# Mutating a helical minibinder against a HutD family protein

The starting design was a 64-residue minibinder that rested its second helix, third helix and C-terminal tail against a HutD family protein from Actinomycetes.

Target sequence: MLIPSEITPVPWRNGAGTTRELAADTDPAGETRWRISVADLLEDAPFSAFPGIDRLFTALGPLRLTINGTVKDLDRGDQIRFAGEDTVSVTLDQPTRALNVMTRRGLYRAEVVLRSPAADSAENAVASIDLDGQIADVFLTALA

Starting binder: SKEEKAKAHKKIEEEVFESNDEKLIEDYKYFLYDNSEYLKSILEPEDVKEFNQKARDFFFHGYI

Folding the sequences together gives this model.
């Protein structure tokens, strides 16, 4: 079980939020295969580019994403996939959080399942994250 | 020479890593993505590990 409050947040260069890296995997050549993080979103902000990365974004509260000019309104538990190369920004009515799963393009398809702590434990999850009374299980399926 | 190319790249890396120019930072991320194998090929084996760590930290650190 990963507990975000035990991990020191890293402020973004623009000051609009923080990121906590919860877990990651690196191949023997030193290249990242996948990365799991939680963001504190404090102000409206653009997202950084991540060439060669596929992203699975899970909202942990109400927020608006603009992805390549297309607006998507998300509530807690809503998920959206986009490319690390996409032009993305977030618009907030209030501070919130998001769970990010990043994978090397072509290597994995990521899935995130939110559950209560009383539900059965997930089998084959690569990580389970305590989100203050809700658990996020992260699954990675290898792509052929 | 490999040594001259590696030294020149190290100077560029230092400038980018200390920059707050979002366009420069984004351009360098794409450069790393396109050229990672080449950059590793001009380094001594002991320097490849340091390069990988710095590149990863640059790529992911402090970003949404």
């Amino acid at each position: 079980m990963l507990i975000p409050s035990e991990i020191t947040p890293v402020p973004w260069r623009n000051g609009a939020g923080t990121t906590r890296e919860l877990a990651a995997d690196t191949d023997p050549a030193g290249e990242t295969r996948w990365r799991i993080s939680v963001a504190d979103l404090l102000e409206d902000a653009p997202f950084s580019a991540f060439p060669g990365i596929d992203r699975l974004f899970t909202a942990l509260g109400p927020l608006r994403l603009t992805i390549n000019g297309t607006v998507k309104d998300l509530d807690r538990g809503d998920q959206i996939r986009f490319a690390g190369e996409d032009t993305v920004s977030v618009t907030l009515d209030q501070p919130t959080r998001a769970l990010n799963v990043m994978t090397r393009r072509g290597l994995y398809r990521a899935e995130v399942v939110l559950r209560s702590p009383a539900a059965d434990s997930a089998e084959n999850a690569v990580a389970s994250i305590d989100l203050d009374g809700q658990i996020a299980d992260v699954f990675l399926t290898a792509l052929a | 020479s490999k040594e001259e190319k590696a030294k020149a790249h190290k100077k560029i890396e230092e400038e980018v890593f200390e920059s707050n120019d979002e366009k420069l930072i984004e351009d360098y991320k794409y450069f790393l993505y396109d050229n990672s194998e080449y950059l590793k090929s001009i380094l001594e084996p002991e320097d490849v590990k340091e390069f990988n760590q710095k590149a990863r930290d640059f790529f992911f650190h402090g970003y949404i």

Helix 2 lay along the target loop containing A49, P51 and G52. Helix 3 reached from the target loop around A29 to a largely hydrophobic patch around F50, and the tail settled near target W12. All structures and outcomes here came from computational predictions of the interface, not from measurements. Each mutant was built on the best design so far, the incumbent, and compared with it.

## F60E

Binder F60, on helix 3, packed against target T32, R35, F50 and M102. With glutamate there, the mutant ranked far lower and could not be placed with confidence. Even with R35 nearby, a carboxylate was probably a poor substitute for a ring covering nonpolar surface.

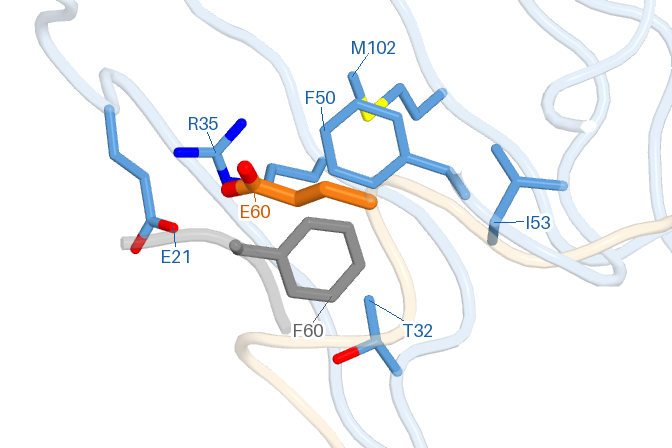
F60E laid onto the earlier pose, with the old side chain gray, the new one orange, and target residues including R35, F50 and M102 blue. In every panel, a dashed line is a polar contact in that particular model; some don't hold up in repeat predictions, and the text doesn't count them.

## F59G

The neighbouring binder residue, F59, sat against target F50, P51 and I53. Glycine came out far behind in the prediction, with no reliable pose. It removes the whole hydrophobic side chain and tends to loosen helices, and either effect could have contributed.

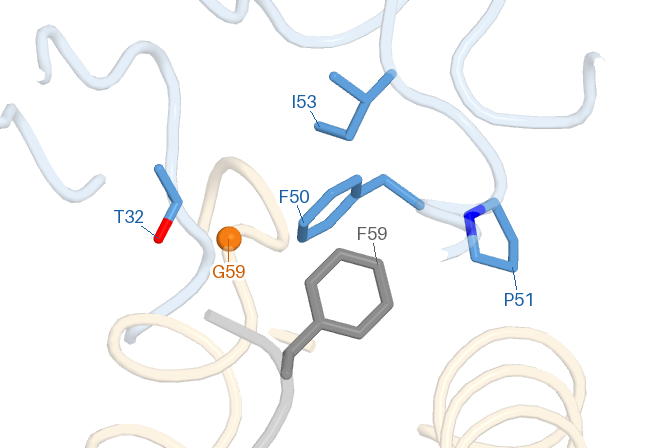
F59G laid onto the earlier pose, beside target F50, P51 and I53.

## Y30E

On helix 2, binder Y30 touched target P51 and E85. Mutating it to glutamate was expected to reduce affinity sharply. The binding mode became uncertain, plausibly because the ring on the proline was gone and a negative charge would now face E85.

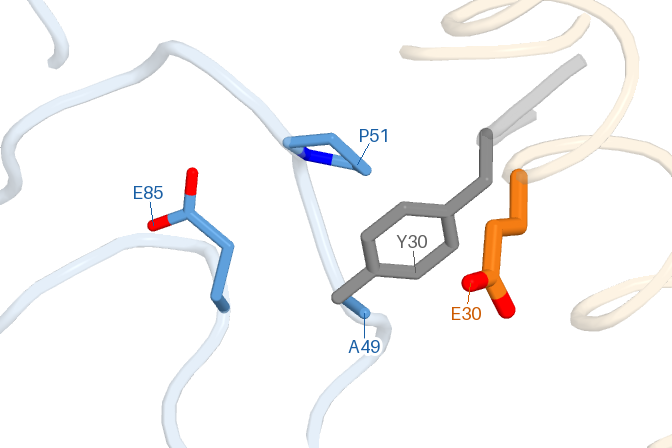
Y30E with target A49, P51 and E85.

## F59I

This mutation put isoleucine where binder F59 met target F50, P51 and I53. The modelled interaction got much weaker, and no convincing complex emerged. Together with the glycine result, that suggested the site needed the ring's size and shape as well as its hydrophobicity.

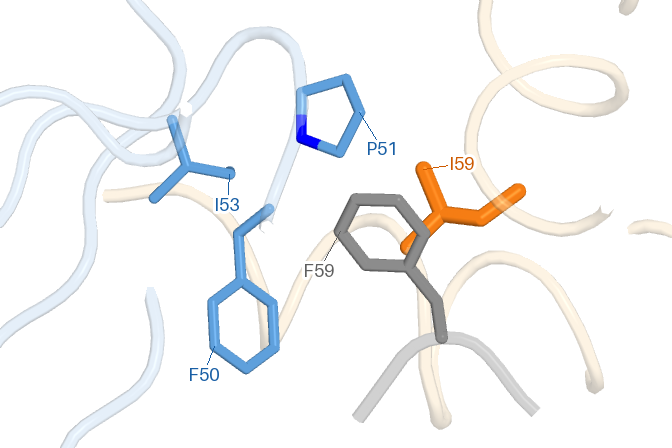
F59I superimposed on the earlier pose, near target F50, P51 and I53.

## R56Q and F60L

Binder R56 formed a salt bridge with target E21 and a hydrogen bond with T32, although it lay near the positive R35. Binder F60 covered the adjacent patch around target F50. The double mutant ranked far lower, with its placement unresolved. Losing the charge pair, the ring or both could have been responsible.

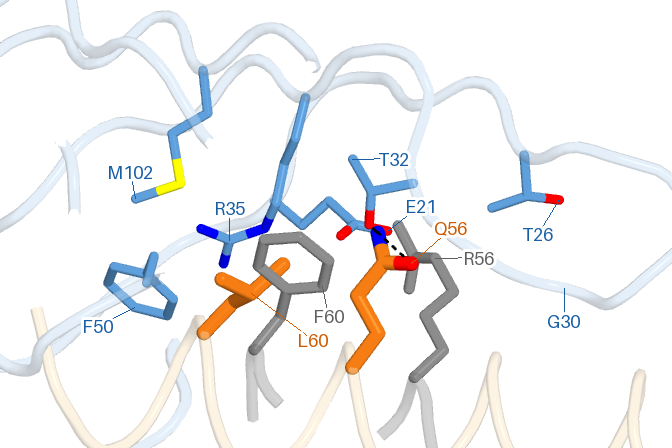
R56Q and F60L with target E21, T32, R35, F50 and M102.

## S36K and I64M

Binder S36 hydrogen-bonded to target E31. At the binder's C terminus, I64 packed against target W12, L41 and F47, and its backbone bonded to R55. The pair of mutations came out far ahead in the prediction, and this mutant became the incumbent.

K36 lay against target E31 and formed a salt bridge with it, while M64 only grazed target R13. Binder K49 and N52 gained packing against target A29 and E31, respectively. Meanwhile, binder K40 lost its bonds to those two residues, and binder F59 left target F50. The new salt bridge was an appealing explanation, but neither mutation was tried alone.

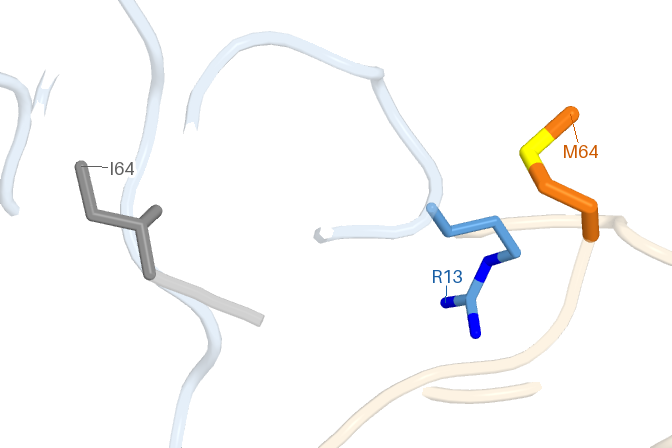
I64M near target R13, with the old binder laid onto the new pose.

## K29Q and Y33L

Binder K29 hydrogen-bonded to the backbone of target A49 and touched P51, while binder Y33 covered target P51 and G52. Changing both made the modelled interaction much weaker. There was no trustworthy pose to inspect, but the shorter side chains may have loosened helix 2's hold on this loop.

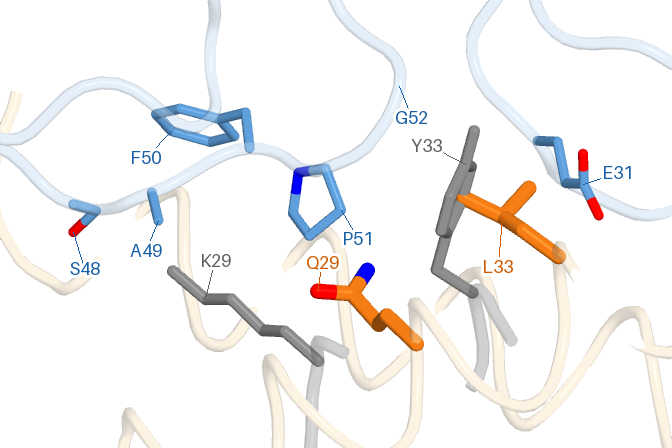
K29Q and Y33L beside target A49, P51 and G52.

## K36F

Here phenylalanine replaced binder K36, the salt-bridge partner of target E31. The mutant fell far behind in the prediction and had no well-defined docking position. A ring cannot offer the carboxylate a polar partner, as both lysine and serine had, which probably mattered.

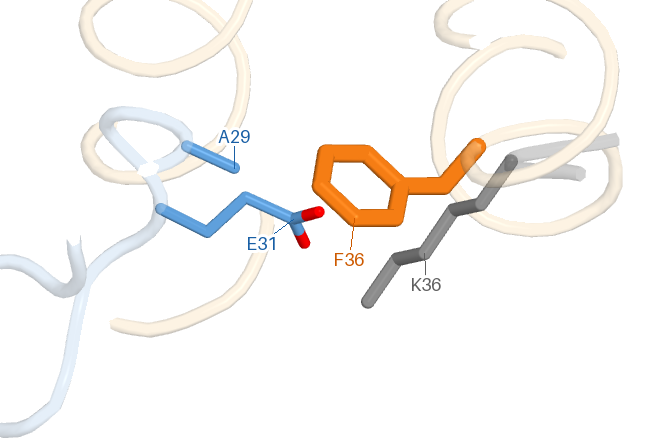
K36F laid onto the earlier pose, with target A29 and E31.

## F60T

In the incumbent, binder F60 contacted target R35, F50 and M102. A large drop in affinity was predicted for threonine. T60 touched target V10 instead, and binder Y63 picked up target N14, P46 and S48. Those contacts apparently could not compensate for vacating the patch that the ring had filled.

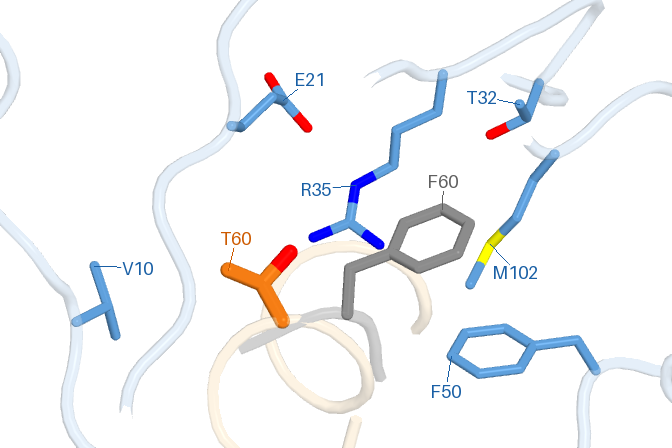
F60T with target V10, R35, F50 and M102.

## R56P

Binder R56 now leaned on target T26, besides bonding to E21 and T32. Proline ranked far lower and left the pose in doubt. It can make neither side-chain bond, and it probably distorted helix 3 as well.

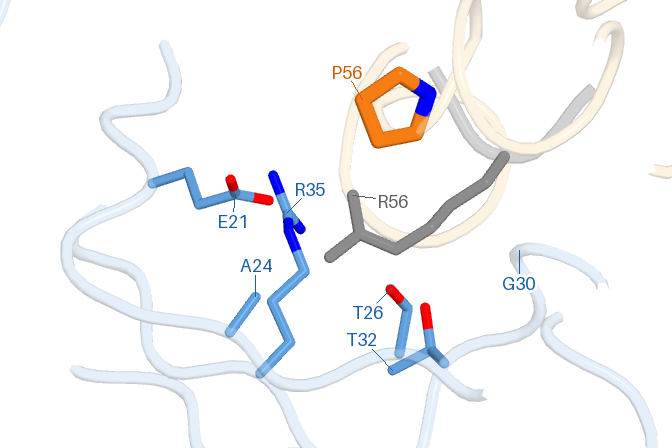
R56P with target E21, T26, T32 and R35.

## E13Q

Binder E13, on helix 1, had no consistent contact with the target. Glutamine was expected to enhance affinity, and it was carried forward. Q13 made no lasting contact either, but binder Y63 gained packing against target S48, and binder M64 against target W12 and F57. The contacts did not explain how a mutation on helix 1 brought this about.

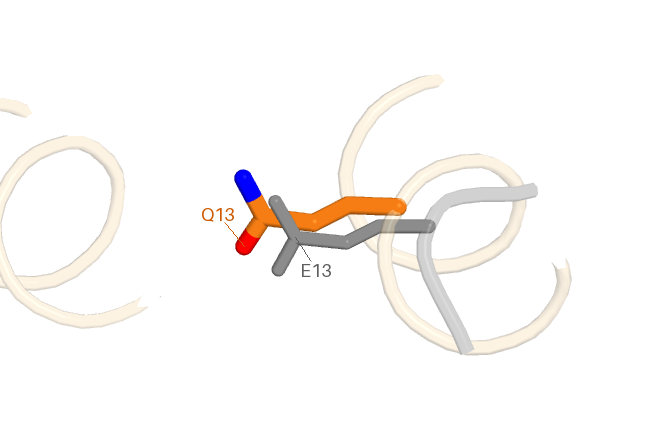
E13Q, with no target residue close enough to be drawn.

## Y33F

This mutation removed the hydroxyl from binder Y33, which rested on target P51 and G52. The mutant ranked about level with the incumbent and was not kept. F33 made the same contacts, suggesting that the ring did the work.

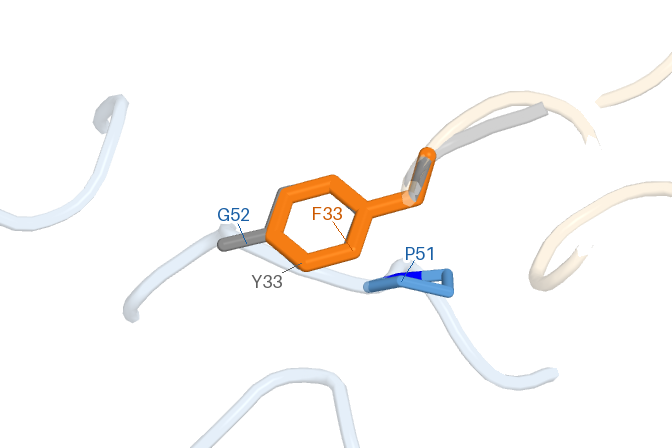
Y33F against target P51 and G52.

## N52V

Binder N52 nestled against target G30 and E31, hydrogen-bonding to E31 and the backbone of A29. With valine, the modelled interaction weakened greatly. V52 kept the packing but made neither hydrogen bond, which pointed to the amide as the valuable feature.

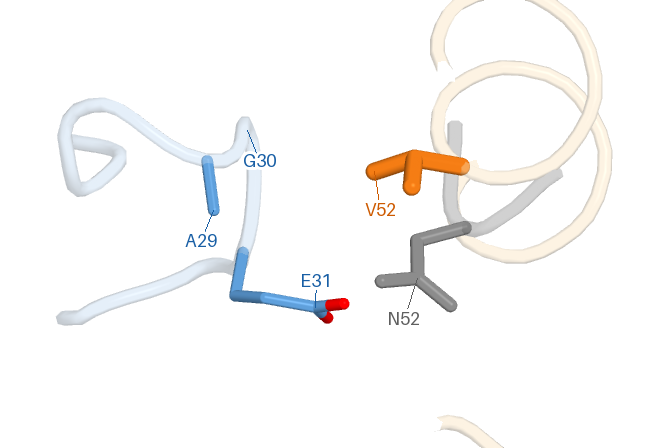
N52V with target A29, G30 and E31.

## K36A and Y63F

Binder K36 paired with target E31. Binder Y63 lay among target W12, N14, P46, F47 and S48, with a backbone hydrogen bond to S48. The double mutant came out far behind, and the prediction settled on no dependable arrangement. Losing the salt bridge was a plausible cause, given K36F, though the missing tyrosine hydroxyl could also have counted.

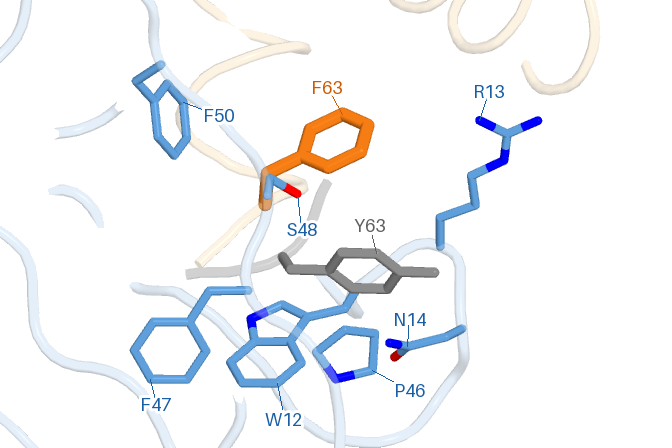
Y63F among target W12, N14, P46, F47 and S48.

## N52G

Glycine removed the binder N52 side chain that had bonded to target A29 and E31. This mutant ranked lower. G52 only brushed target A29 and G30, and binder K49 lost contact with A29. The missing amide again seemed to matter. Valine may have cost more because its branched side chain fitted awkwardly.

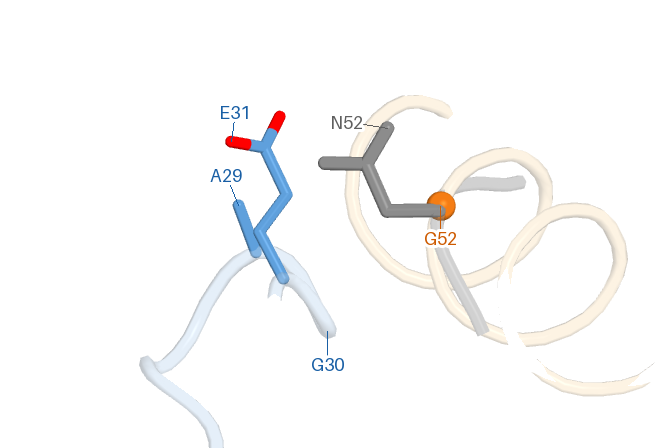
N52G with target A29, G30 and E31.

## E26D and F58L

Binder E26 scarcely reached target A49, and binder F58 packed against target R13. Together, the mutations were expected to reduce affinity.

D26 gained packing and a hydrogen bond to the backbone of target A49, but L58 made only marginal contact with target R13. That arginine also lost its salt bridge to binder E22, while gaining contacts with binder S19 and I25. The losses around R13 may have outweighed the gains, though neither mutation could be blamed alone.

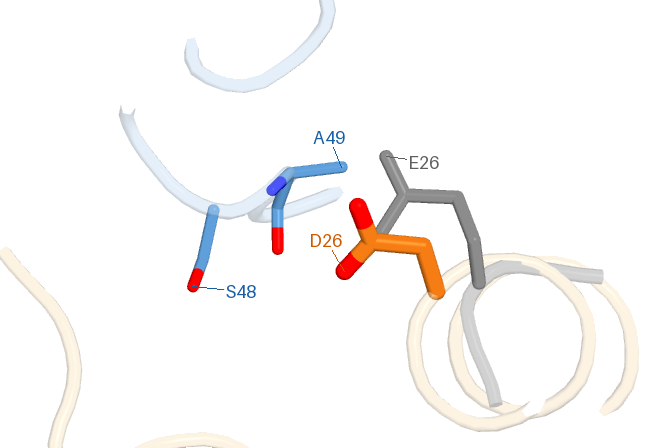
E26D beside target S48 and A49.

## E22M and K36F

Binder E22 and K36 formed salt bridges with target R13 and E31, respectively. Replacing both put the mutant far behind in the prediction.

M22 had no stable contact, and F36 lay against target G30 and E31. Binder E37 came close to the like-charged E31, and helix 3 lost packing against target T26, A29 and E31. New contacts from binder F17 to target R13 and binder E26 to target A49 apparently did not compensate. Since K36F had been very costly alone, E22M's share was unclear.

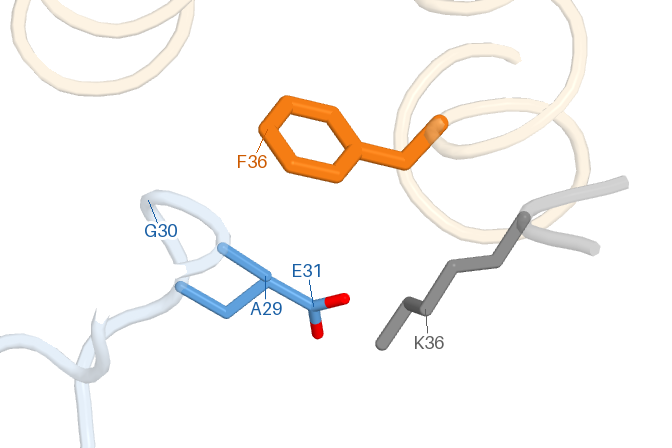
K36F with target A29, G30 and E31.

## V48L

Binder V48, on helix 3, touched target A29. Leucine ranked higher and was kept. L48 contacted the same residue, so no new partner explained the gain. Its longer reach or greater preference for helices may have helped.

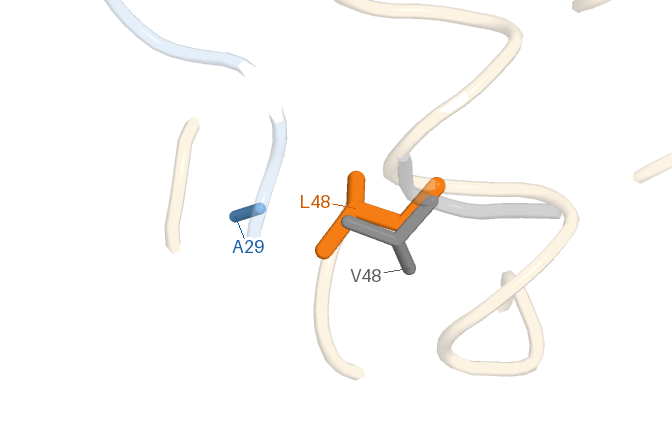
V48L next to target A29.

## The final design and what the target wanted

The best design combined E13Q, S36K, V48L and I64M. It ranked far higher than the start and had a confidently predicted interface.

Final binder: SKEEKAKAHKKIQEEVFESNDEKLIEDYKYFLYDNKEYLKSILEPEDLKEFNQKARDFFFHGYM

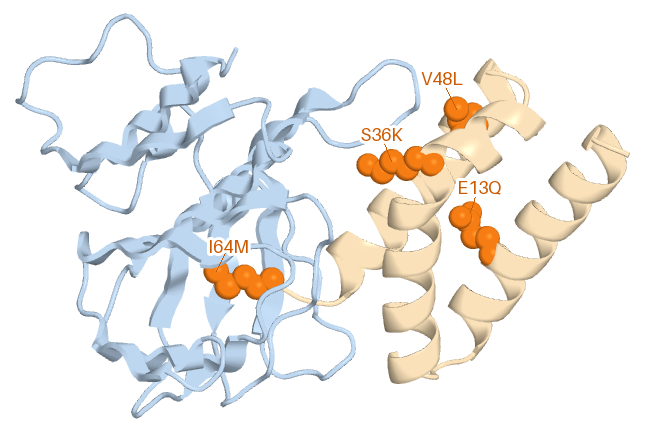
The final complex, with the target pale blue, the binder pale orange, and side chains that differ from the start as orange spheres.

The predictions favored aromatic rings over the target's nonpolar surface around F50 and P51: phenylalanine at binder positions 59 and 60, tyrosine at 30, and either at 33. The evidence for F59 came only from the starting design, and it was not among the final contacts.

At the target's A29–T32 loop and nearby E21, they favored specific polar partners: lysine at binder position 36, asparagine at 52 and arginine at 56, with leucine at 48 alongside. At the other end, the favored design held target R13 with binder E22 and F58, and target W12 with binder Y63 and M64, although none of these four was tested alone. Away from the interface, glutamine was preferred to glutamate at binder position 13.

The predictions argued against shrinking the central rings or replacing them with acids, putting glycine or proline at the tested helix 3 contacts, and trading the polar partners of target E31 for hydrophobic side chains.